The target was a pentapeptide repeat-containing protein from Oscillatoriales, or possibly one domain of it.

Target sequence: MANQKSLDKLQKLIQGTKNQAINDADETTNQKLTNNFAGVNLEYADLSLSDLDDINLSDAILRSAYLLCANLKRTNFSNSDLSHANLSGAIMWFANFSKVNFQGADLRGASFRGANLQGANLEGANLWRSEITNSKLIETNLTNANLTRANLRNSNLTNANFSYAELNDANLNEANLKGTNFSHANLTDVSL

Starting nanobody, numbered sequentially along the chain: QVQLQESGGGLVQAGGSLRLSCAASGQTSSINIMGWFRQAPGKEREFVALIKLSDGNTYYADSVQGRFTISRDNAETTVYLQMNSLKPEDTAVYYCAALDIRLGPYFEDFPYWGQGTQVTVSS

Computed backbone of the complex, before any changes:
């Protein structure tokens, strides 16, 4: 279970960061001083509907956390553990998920527009009706993932692994499929 | 179990305002999130606004941002939707929904729904 003090600290800092950012001239320094939560343990934390825009959560532990409908635009989750987390409906535009663990995560209806998922593990994740347009999924593990009705238009899927994935009615128009593994995937009615 | 009762719907001219309310009753102590969805004729049900009861954090659909405000009673079992600057495209049946986040957190899998209240915006 997440430490309630850690969750309270994060929420207070988010509110303080919004007030502070108006007064700071150095965005890089501001991010380092006010937005850095790298490595924090937020396992099982309830972050639903939270505004985590532009926060650094790299290397964080968010196993089974609740992030339903959270604002995660530009959030850095590189190398973090979000296995079994609930991100249903979350907005993750331009977020960094490189090498993230999303194993078994609930991502239904979530939006990754422009996100970086390079090297991420999405094994068994539920991406039903998700928006994954213009995203990097280079070398991403999507084995057994549910991508039914997902929109992957214009995404880079180079060397991604979709073996055993459900891609019924998915949109792959303009995607880069070089080296992509679709062994045993269900590709019924996929748009190409 | 939880029961939800909406009120406040009706007919209003474009540019006008309405305030919807939703009272929850029953075993409400486990409810984390309440909100509003709407369904126009021939369209899929769409999300409008959500509020987390514990801290008041809100989340709005782009189509209503800046015009609609969701709020809660201090008792945390009643929510309101203040709808300002109404447009004909806001015409729909508005449904209250409630969620215990542990029971089924997919966005359209809210376990408790009201019966709906009609909002009609005339030009």
């Amino acid at each position: 279970m997440a430490n309630q003090k850690s969750l309270d600290k994060l929420q207070k800092l988010i509110q303080g960061t919004k007030n502070q950012a108006i007064n700071d001239a150095d965005e890089t320094t501001n991010q380092k001083l006010t937005n850095n939560f790298a490595g924090v343990n937020l396992e099982y934390a309830d972050l639903s509907l939270s505004d985590l825009d532009d926060i650094n959560l790299s290397d964080a532990i968010l196993r089974s956390a609740y992030l339903l409908c959270a604002n995660l635009k530009r959030t850095n989750f590189s190398n973090s553990d979000l296995s079994h987390a609930n991100l249903s409906g979350a907005i993750m535009w331009f977020a960094n998920f490189s090498k993230v663990n999303f194993q078994g995560a609930d991502l239904r209806g979530a939006s990754f527009r422009g996100a970086n998922l390079q090297g991420a593990n999405l094994e068994g994740a539920n991406l039903w009706r998700s928006e994954i347009t213009n995203s990097k999924l280079i070398e991403t593990n999507l084995t057994n993932a549910n991508l039914t009705r997902a929109n992957l238009r214009n995404s880079n899927l180079t060397n991604a692994n979709f073996s055993y994935a459900e891609l019924n009615d998915a949109n792959l128009n303009e995607a880069n499929l070089k080296g992509t593994n679709f062994s045993h995937a269900n590709l019924t009615d996929v748009s190409l | 179990q939880v029961q939800l009762q909406e009120s406040g719907g009706g007919l209003v001219q474009a540019g006008g305002s309405l305030r919807l309310s939703c009272a929850a009753s029953g075993q409400t102590s486990s409810i984390n999130i309440m909100g509003w969805f709407r369904q126009a004729p021939g369209k899929e049900r769409e999300f409008v606004a959500l509020i987390k009861l514990s801290d008041g954090n809100t989340y709005y659909a782009d189509s209503v941002q800046g015009r609609f405000t969701i709020s809660r009673d201090n008792a945390e079992t009643t929510v309101y939707l203040q709808m300002n600057s109404l447009k004909p495209e806001d015409t729909a049946v508005y449904y209250c929904a409630a969620l215990d986040i542990r029971l089924g957190p997919y966005f359209e899998d809210f376990p408790y729904w009201g019966q709906g209240t009609q909002v009609t915006v005339s030009s």

All structures and outcomes here were computed rather than measured, and real binding may differ.

The first design paired p.Leu99Phe with p.Tyr106Phe, both in the nanobody's CDR3. All told, it was predicted to bind more weakly than the starting design. Leu99 had made no steady contact, while Tyr106 had rested against the target's Arg108 and Trp128. The variant could not be placed reliably on the target, so the lost hydroxyl at 106 could not be separated from the added ring at 99.

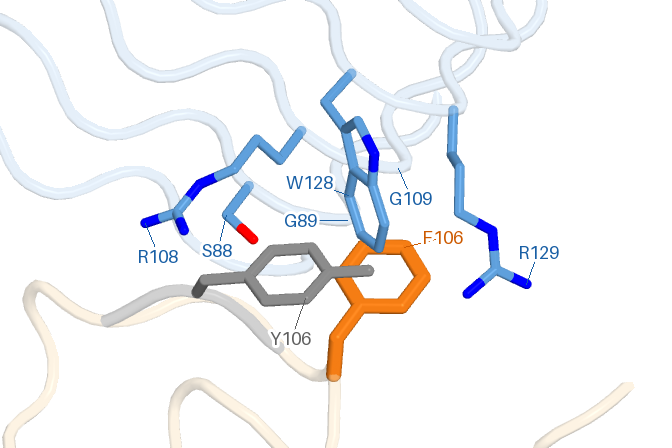
Close-up of p.Tyr106Phe laid onto the earlier pose, with the old side chain gray, the new one orange and target residues, including Arg108 and Trp128, blue. The close-ups each come from a single predicted structure, whose polar contacts are dashed; the text counts only contacts that most of the models share.

For p.Leu99Lys alone, the predicted interface bound better than that of the starting design. Unlike the leucine, the lysine just grazed the target's Leu68, and the backbone of binder Pro105 gained a hydrogen bond to target Ser88. The benefit may therefore have been indirect, through the way CDR3 sat. Lys99 was carried forward.

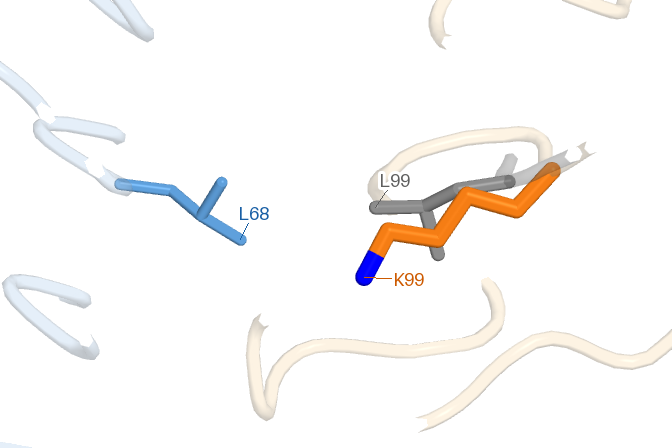
Close-up of p.Leu99Lys with target Leu68.

With p.Ile101Arg in CDR3, the modelled association was far weaker than in the best design so far. Ile101 had packed against the target's Tyr66 and Leu68, whereas arginine lay against Asp46 and Tyr66. Binder Asn32, Ile33 and Lys52 gained contacts, but Pro105 lost its backbone hydrogen bonds to target Asn86 and Ser88, and Phe107 left target Cys69. A long, charged side chain in this hydrophobic spot probably displaced the loop.

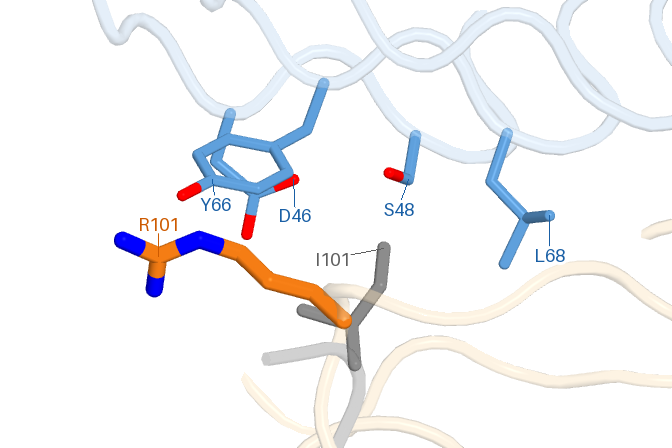
Close-up of p.Ile101Arg with target Asp46, Ser48, Tyr66 and Leu68.

The design combining p.Lys52His in CDR2 with p.Pro105Phe in CDR3, set against the best so far, was a much weaker predicted binder. Lys52 had formed a salt bridge with target Asp46 and a hydrogen bond to the backbone of Ser48, while Pro105 had bonded through its backbone to Asn86 and Ser88. No dependable binding arrangement emerged. Histidine is shorter than lysine and mostly uncharged, and phenylalanine is bulky, so either could have been responsible.

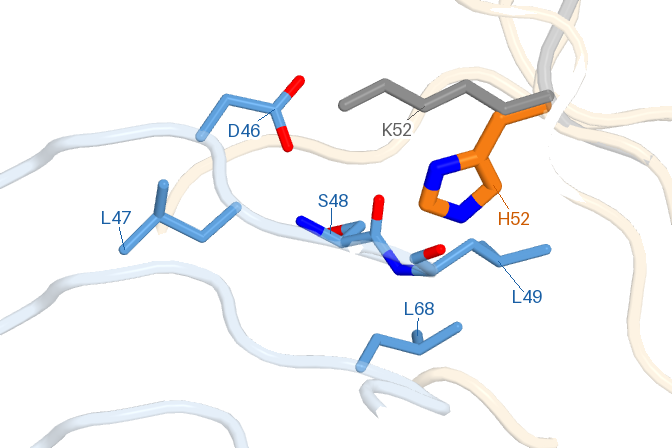
Close-up of p.Lys52His laid onto the earlier pose, with target Asp46, Ser48 and Leu49.

Next came p.Lys52Glu alone, which was expected to bind far more weakly than the best design so far. Again the position on the target was uncertain. Glutamate would put a negative charge where lysine had paired with target Asp46, and it cannot donate a hydrogen bond to the Ser48 backbone. Both replacements tried here were consistent with a need for a long, positive side chain.

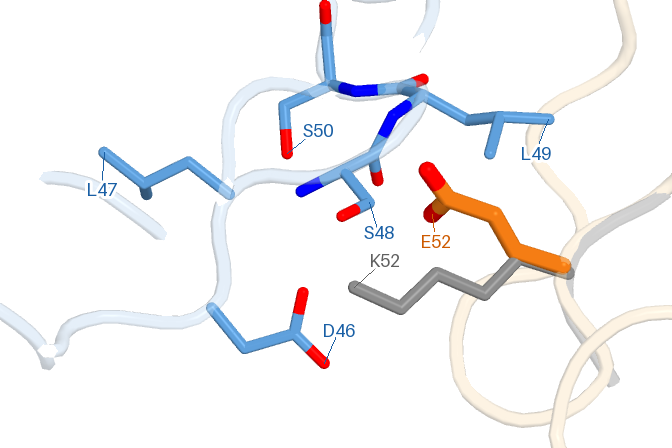
Close-up of p.Lys52Glu laid onto the earlier pose, with target Asp46, Ser48 and Leu49.

For p.Ile33Leu in CDR1 together with p.Asp55Phe in CDR2, the computed interface bound far worse than the best so far. Ile33 had leaned on target Leu49, and Asp55 had only brushed Lys18. The pair shifted a side-chain branch and replaced a charge with an aromatic ring, but without a trustworthy complex neither mutation could be singled out.

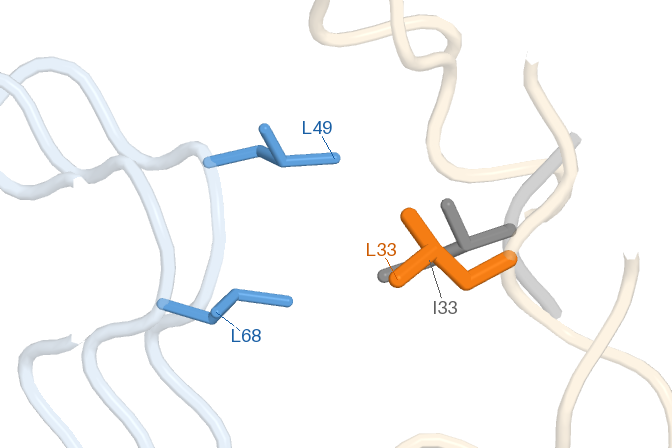
Close-up of p.Ile33Leu with target Leu49 and Leu68.

With p.Pro105Gly, the predicted hold on the target was stronger than in the best design so far. Glycine kept the backbone hydrogen bonds to target Asn86 and Ser88, and its flexibility may have let the nanobody settle differently. In CDR2, Asp55 gained a salt bridge with Lys9 and a backbone hydrogen bond to Lys5, both in a target helix. Binder Lys52, however, lost its bond to the Ser48 backbone and came near the like charge of Lys9. Gly105 joined Lys99 in subsequent designs.

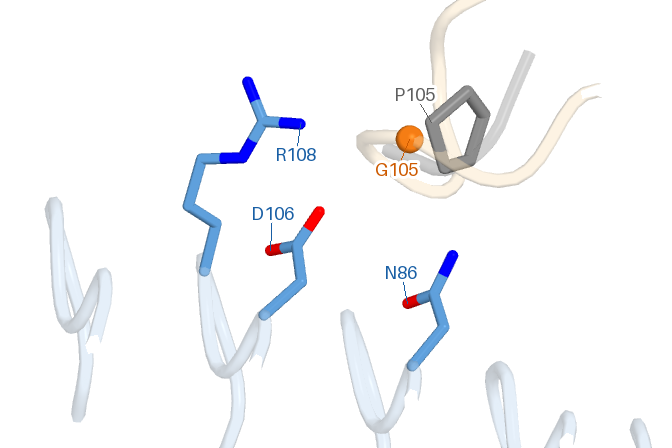
Close-up of p.Pro105Gly with target Asn86, Asp106 and Arg108.

The variant with p.Tyr59Thr in CDR2 and p.Tyr106His, compared with the best design so far, was a far weaker binder in the prediction. Tyr59 had packed on target Leu49, Cys69 and Ile91 and hydrogen-bonded to the Gly89 backbone, but threonine reached only Leu49 and Cys69. His106 kept target Arg108 and lost Trp128. Both smaller side chains thus covered less surface. New bonds from binder Lys52 to the Asp46 backbone and from binder Asp109 to Arg108 evidently did not compensate.

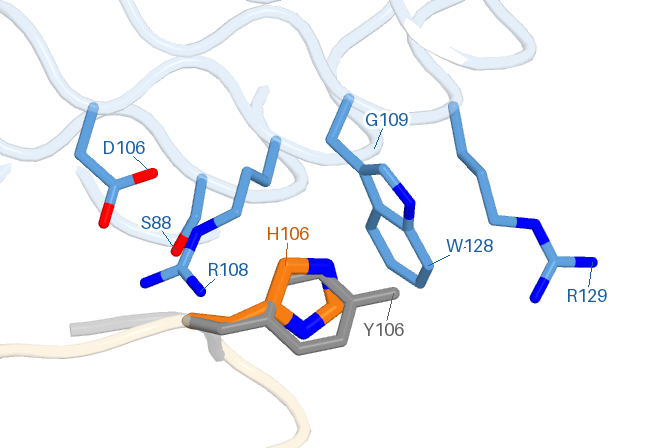
Close-up of p.Tyr106His with target Arg108 and Trp128.

Overall, p.Gly56Ala in CDR2 was predicted to bind about as well as the best design so far. Glycine had made only glancing contact with target Lys5, and alanine made no steady contact at all. This peripheral position seemed to tolerate a methyl group without profiting from it, and Gly56 stayed.

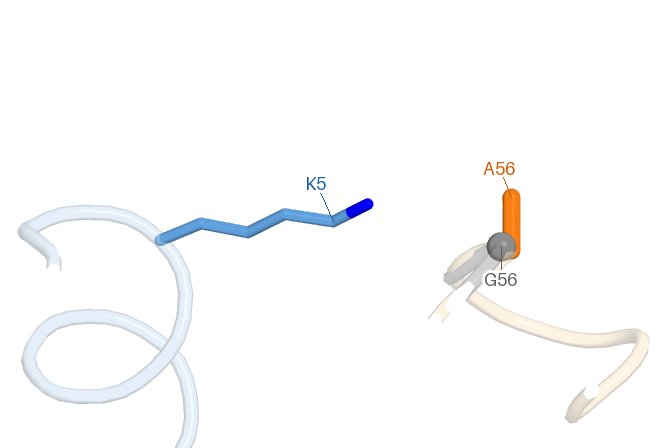
Close-up of p.Gly56Ala with target Lys5.

For p.Ile33Trp, the modelled interface bound much worse than the best so far. Ile33 had been only lightly touching target Ser48 and Leu49, yet with tryptophan the nanobody found no convincing placement. A lightly engaged residue need not have room to grow. Since the design containing Leu33 had also fared poorly, isoleucine's particular shape may have mattered.

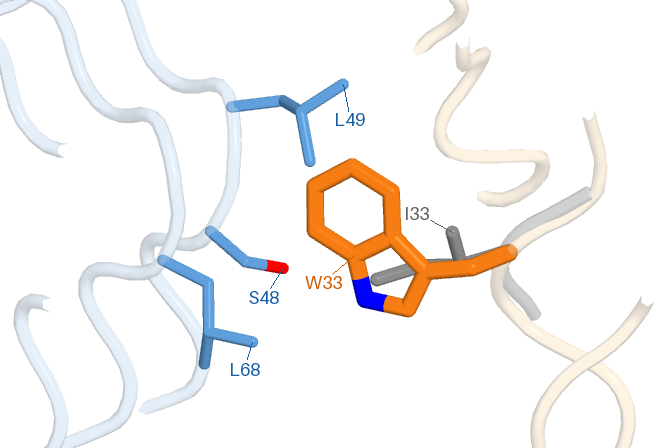
Close-up of p.Ile33Trp laid onto the earlier pose, with target Ser48, Leu49 and Leu68.

With p.Tyr59Leu, computed binding was far weaker than in the best design so far. Like threonine before it, leucine retained target Leu49 and Cys69 but lost Ile91 and the hydrogen bond to the Gly89 backbone, although binder Ile33 now packed on Leu49. This single mutation suggested that hydrophobicity was not enough at 59, and that the site needed tyrosine's reach, its hydroxyl or both.

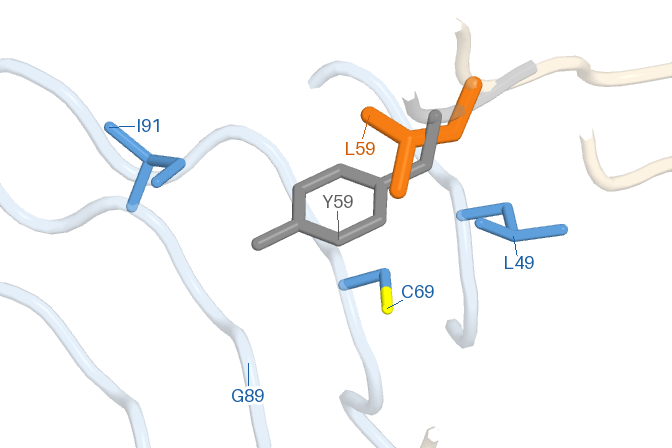
Close-up of p.Tyr59Leu with target Leu49, Cys69, Gly89 and Ile91.

The CDR3 variant p.Asp100Asn, set against the best design so far, was a roughly equivalent predicted binder. Neither residue made steady contact with the target. Elsewhere, binder Lys52 regained its bond to the Ser48 backbone and was no longer close to target Lys9, while Asp55 lost its bonds to Lys5 and Lys9. These changes may have offset one another, and Asp100 was retained.

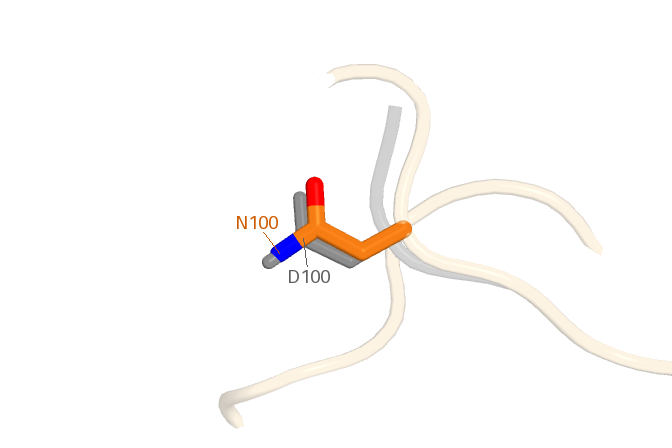
Close-up of p.Asp100Asn, with no target residue near enough to be drawn.

Taken together, p.Asn57Leu in CDR2 and p.Tyr106Trp were expected to bind far more weakly than the best design so far. Asn57 had packed on target Leu49 and hydrogen-bonded to its backbone. Leucine gave up that bond while touching Lys5, Leu49 and Ser50. Trp106 added target Gly109 to Arg108 and Trp128. Meanwhile, binder Lys52 and Tyr59 lost hydrogen bonds to Ser48 and Gly89, respectively, and Ile101 left Tyr66. Extra packing apparently could not replace these interactions, though neither mutation was tested alone.

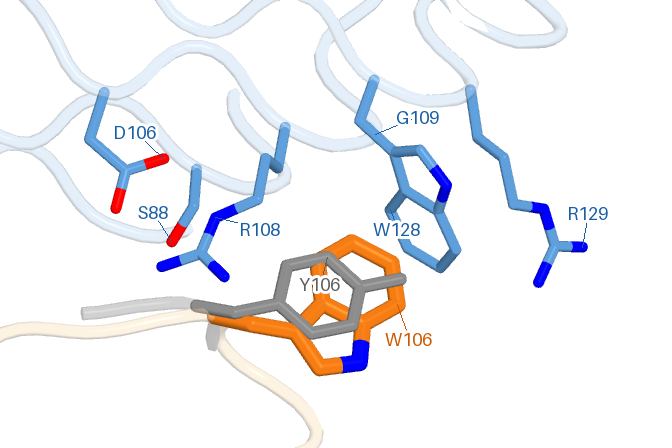
Close-up of p.Tyr106Trp with target Arg108, Gly109 and Trp128.

For p.Tyr106Lys, the predicted interface bound far worse than the best so far, and no well-defined complex was obtained. Lysine removed the ring that had rested on target Arg108 and Trp128 and would bring a positive charge beside the arginine. Charge repulsion was plausible, but designs with other rings here had also fallen short, albeit alongside second mutations.

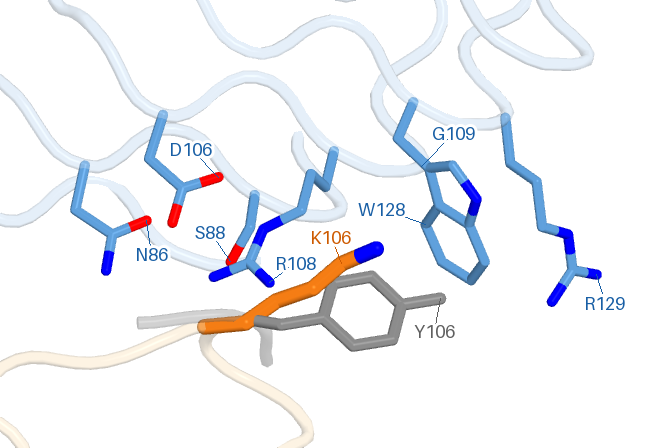
Close-up of p.Tyr106Lys laid onto the earlier pose, with target Asp106, Arg108 and Trp128.

With p.Asp55Glu and p.Ile101Val together, predicted binding was stronger than in the best design so far. Glu55 kept the salt bridge to target Lys9 and packed against it, giving up aspartate's contacts with Lys5. Val101 held on to target Leu68 but released Tyr66. Binder Ile33 gained packing on Leu49, and Tyr106 on Ser88. Each mutation preserved the side chain's chemistry while adjusting its length, perhaps improving the fit, but their contributions could not be separated. Both were kept.

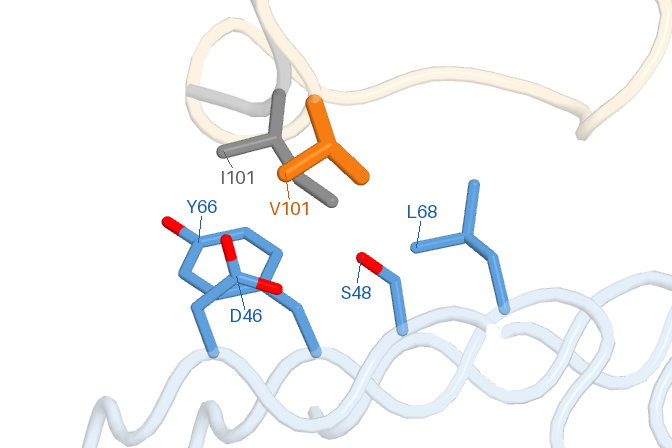
Close-up of p.Ile101Val with target Tyr66 and Leu68.

This was the best design overall, carrying p.Asp55Glu, p.Leu99Lys, p.Ile101Val and p.Pro105Gly. It had a confidently modelled interface and was predicted to bind far better than the starting nanobody.

Final sequence: QVQLQESGGGLVQAGGSLRLSCAASGQTSSINIMGWFRQAPGKEREFVALIKLSEGNTYYADSVQGRFTISRDNAETTVYLQMNSLKPEDTAVYYCAAKDVRLGGYFEDFPYWGQGTQVTVSS

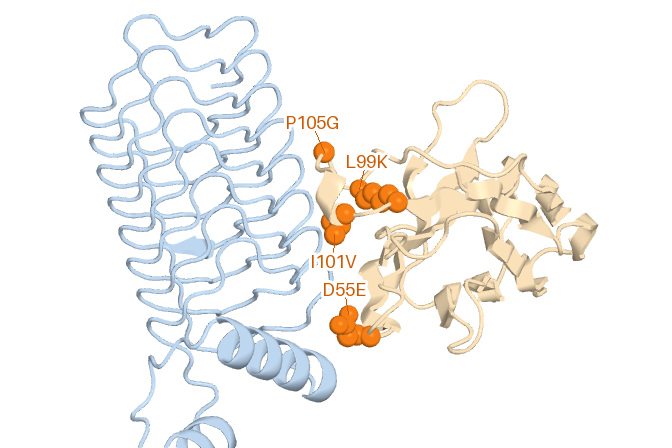
The whole final complex, with the target pale blue, the binder pale orange and the side chains that differ from the start shown as orange spheres.

Against this target, the predictions favored a CDR2 with well-matched charges and hydrogen bonds. Lys52 paired with target Asp46 and bonded to Ser48, an acidic residue at 55 met Lys9, and Asn57 bonded to the Leu49 backbone. Tyr59 spanned Cys69 and Ile91 and bonded to the Gly89 backbone. In CDR1, isoleucine remained the preferred residue at 33, against target Leu49.

In CDR3, the predictions favored lysine over leucine at 99, a compact hydrophobic residue at 101 against target Leu68, glycine over proline at 105 beside Asn86, and tyrosine at 106 against Arg108 and Trp128. Binder Arg102 engaged target Tyr66, and Phe107 covered Leu68 and Cys69 while its backbone bonded to Ser88, although neither was varied. Modest changes at 56 and 100 made little difference. The predictions argued against reversing the charge at 52, adding bulk at 33, shortening Tyr59, placing a long positive side chain at 101 or 106, and giving up hydrogen bonds merely to add packing.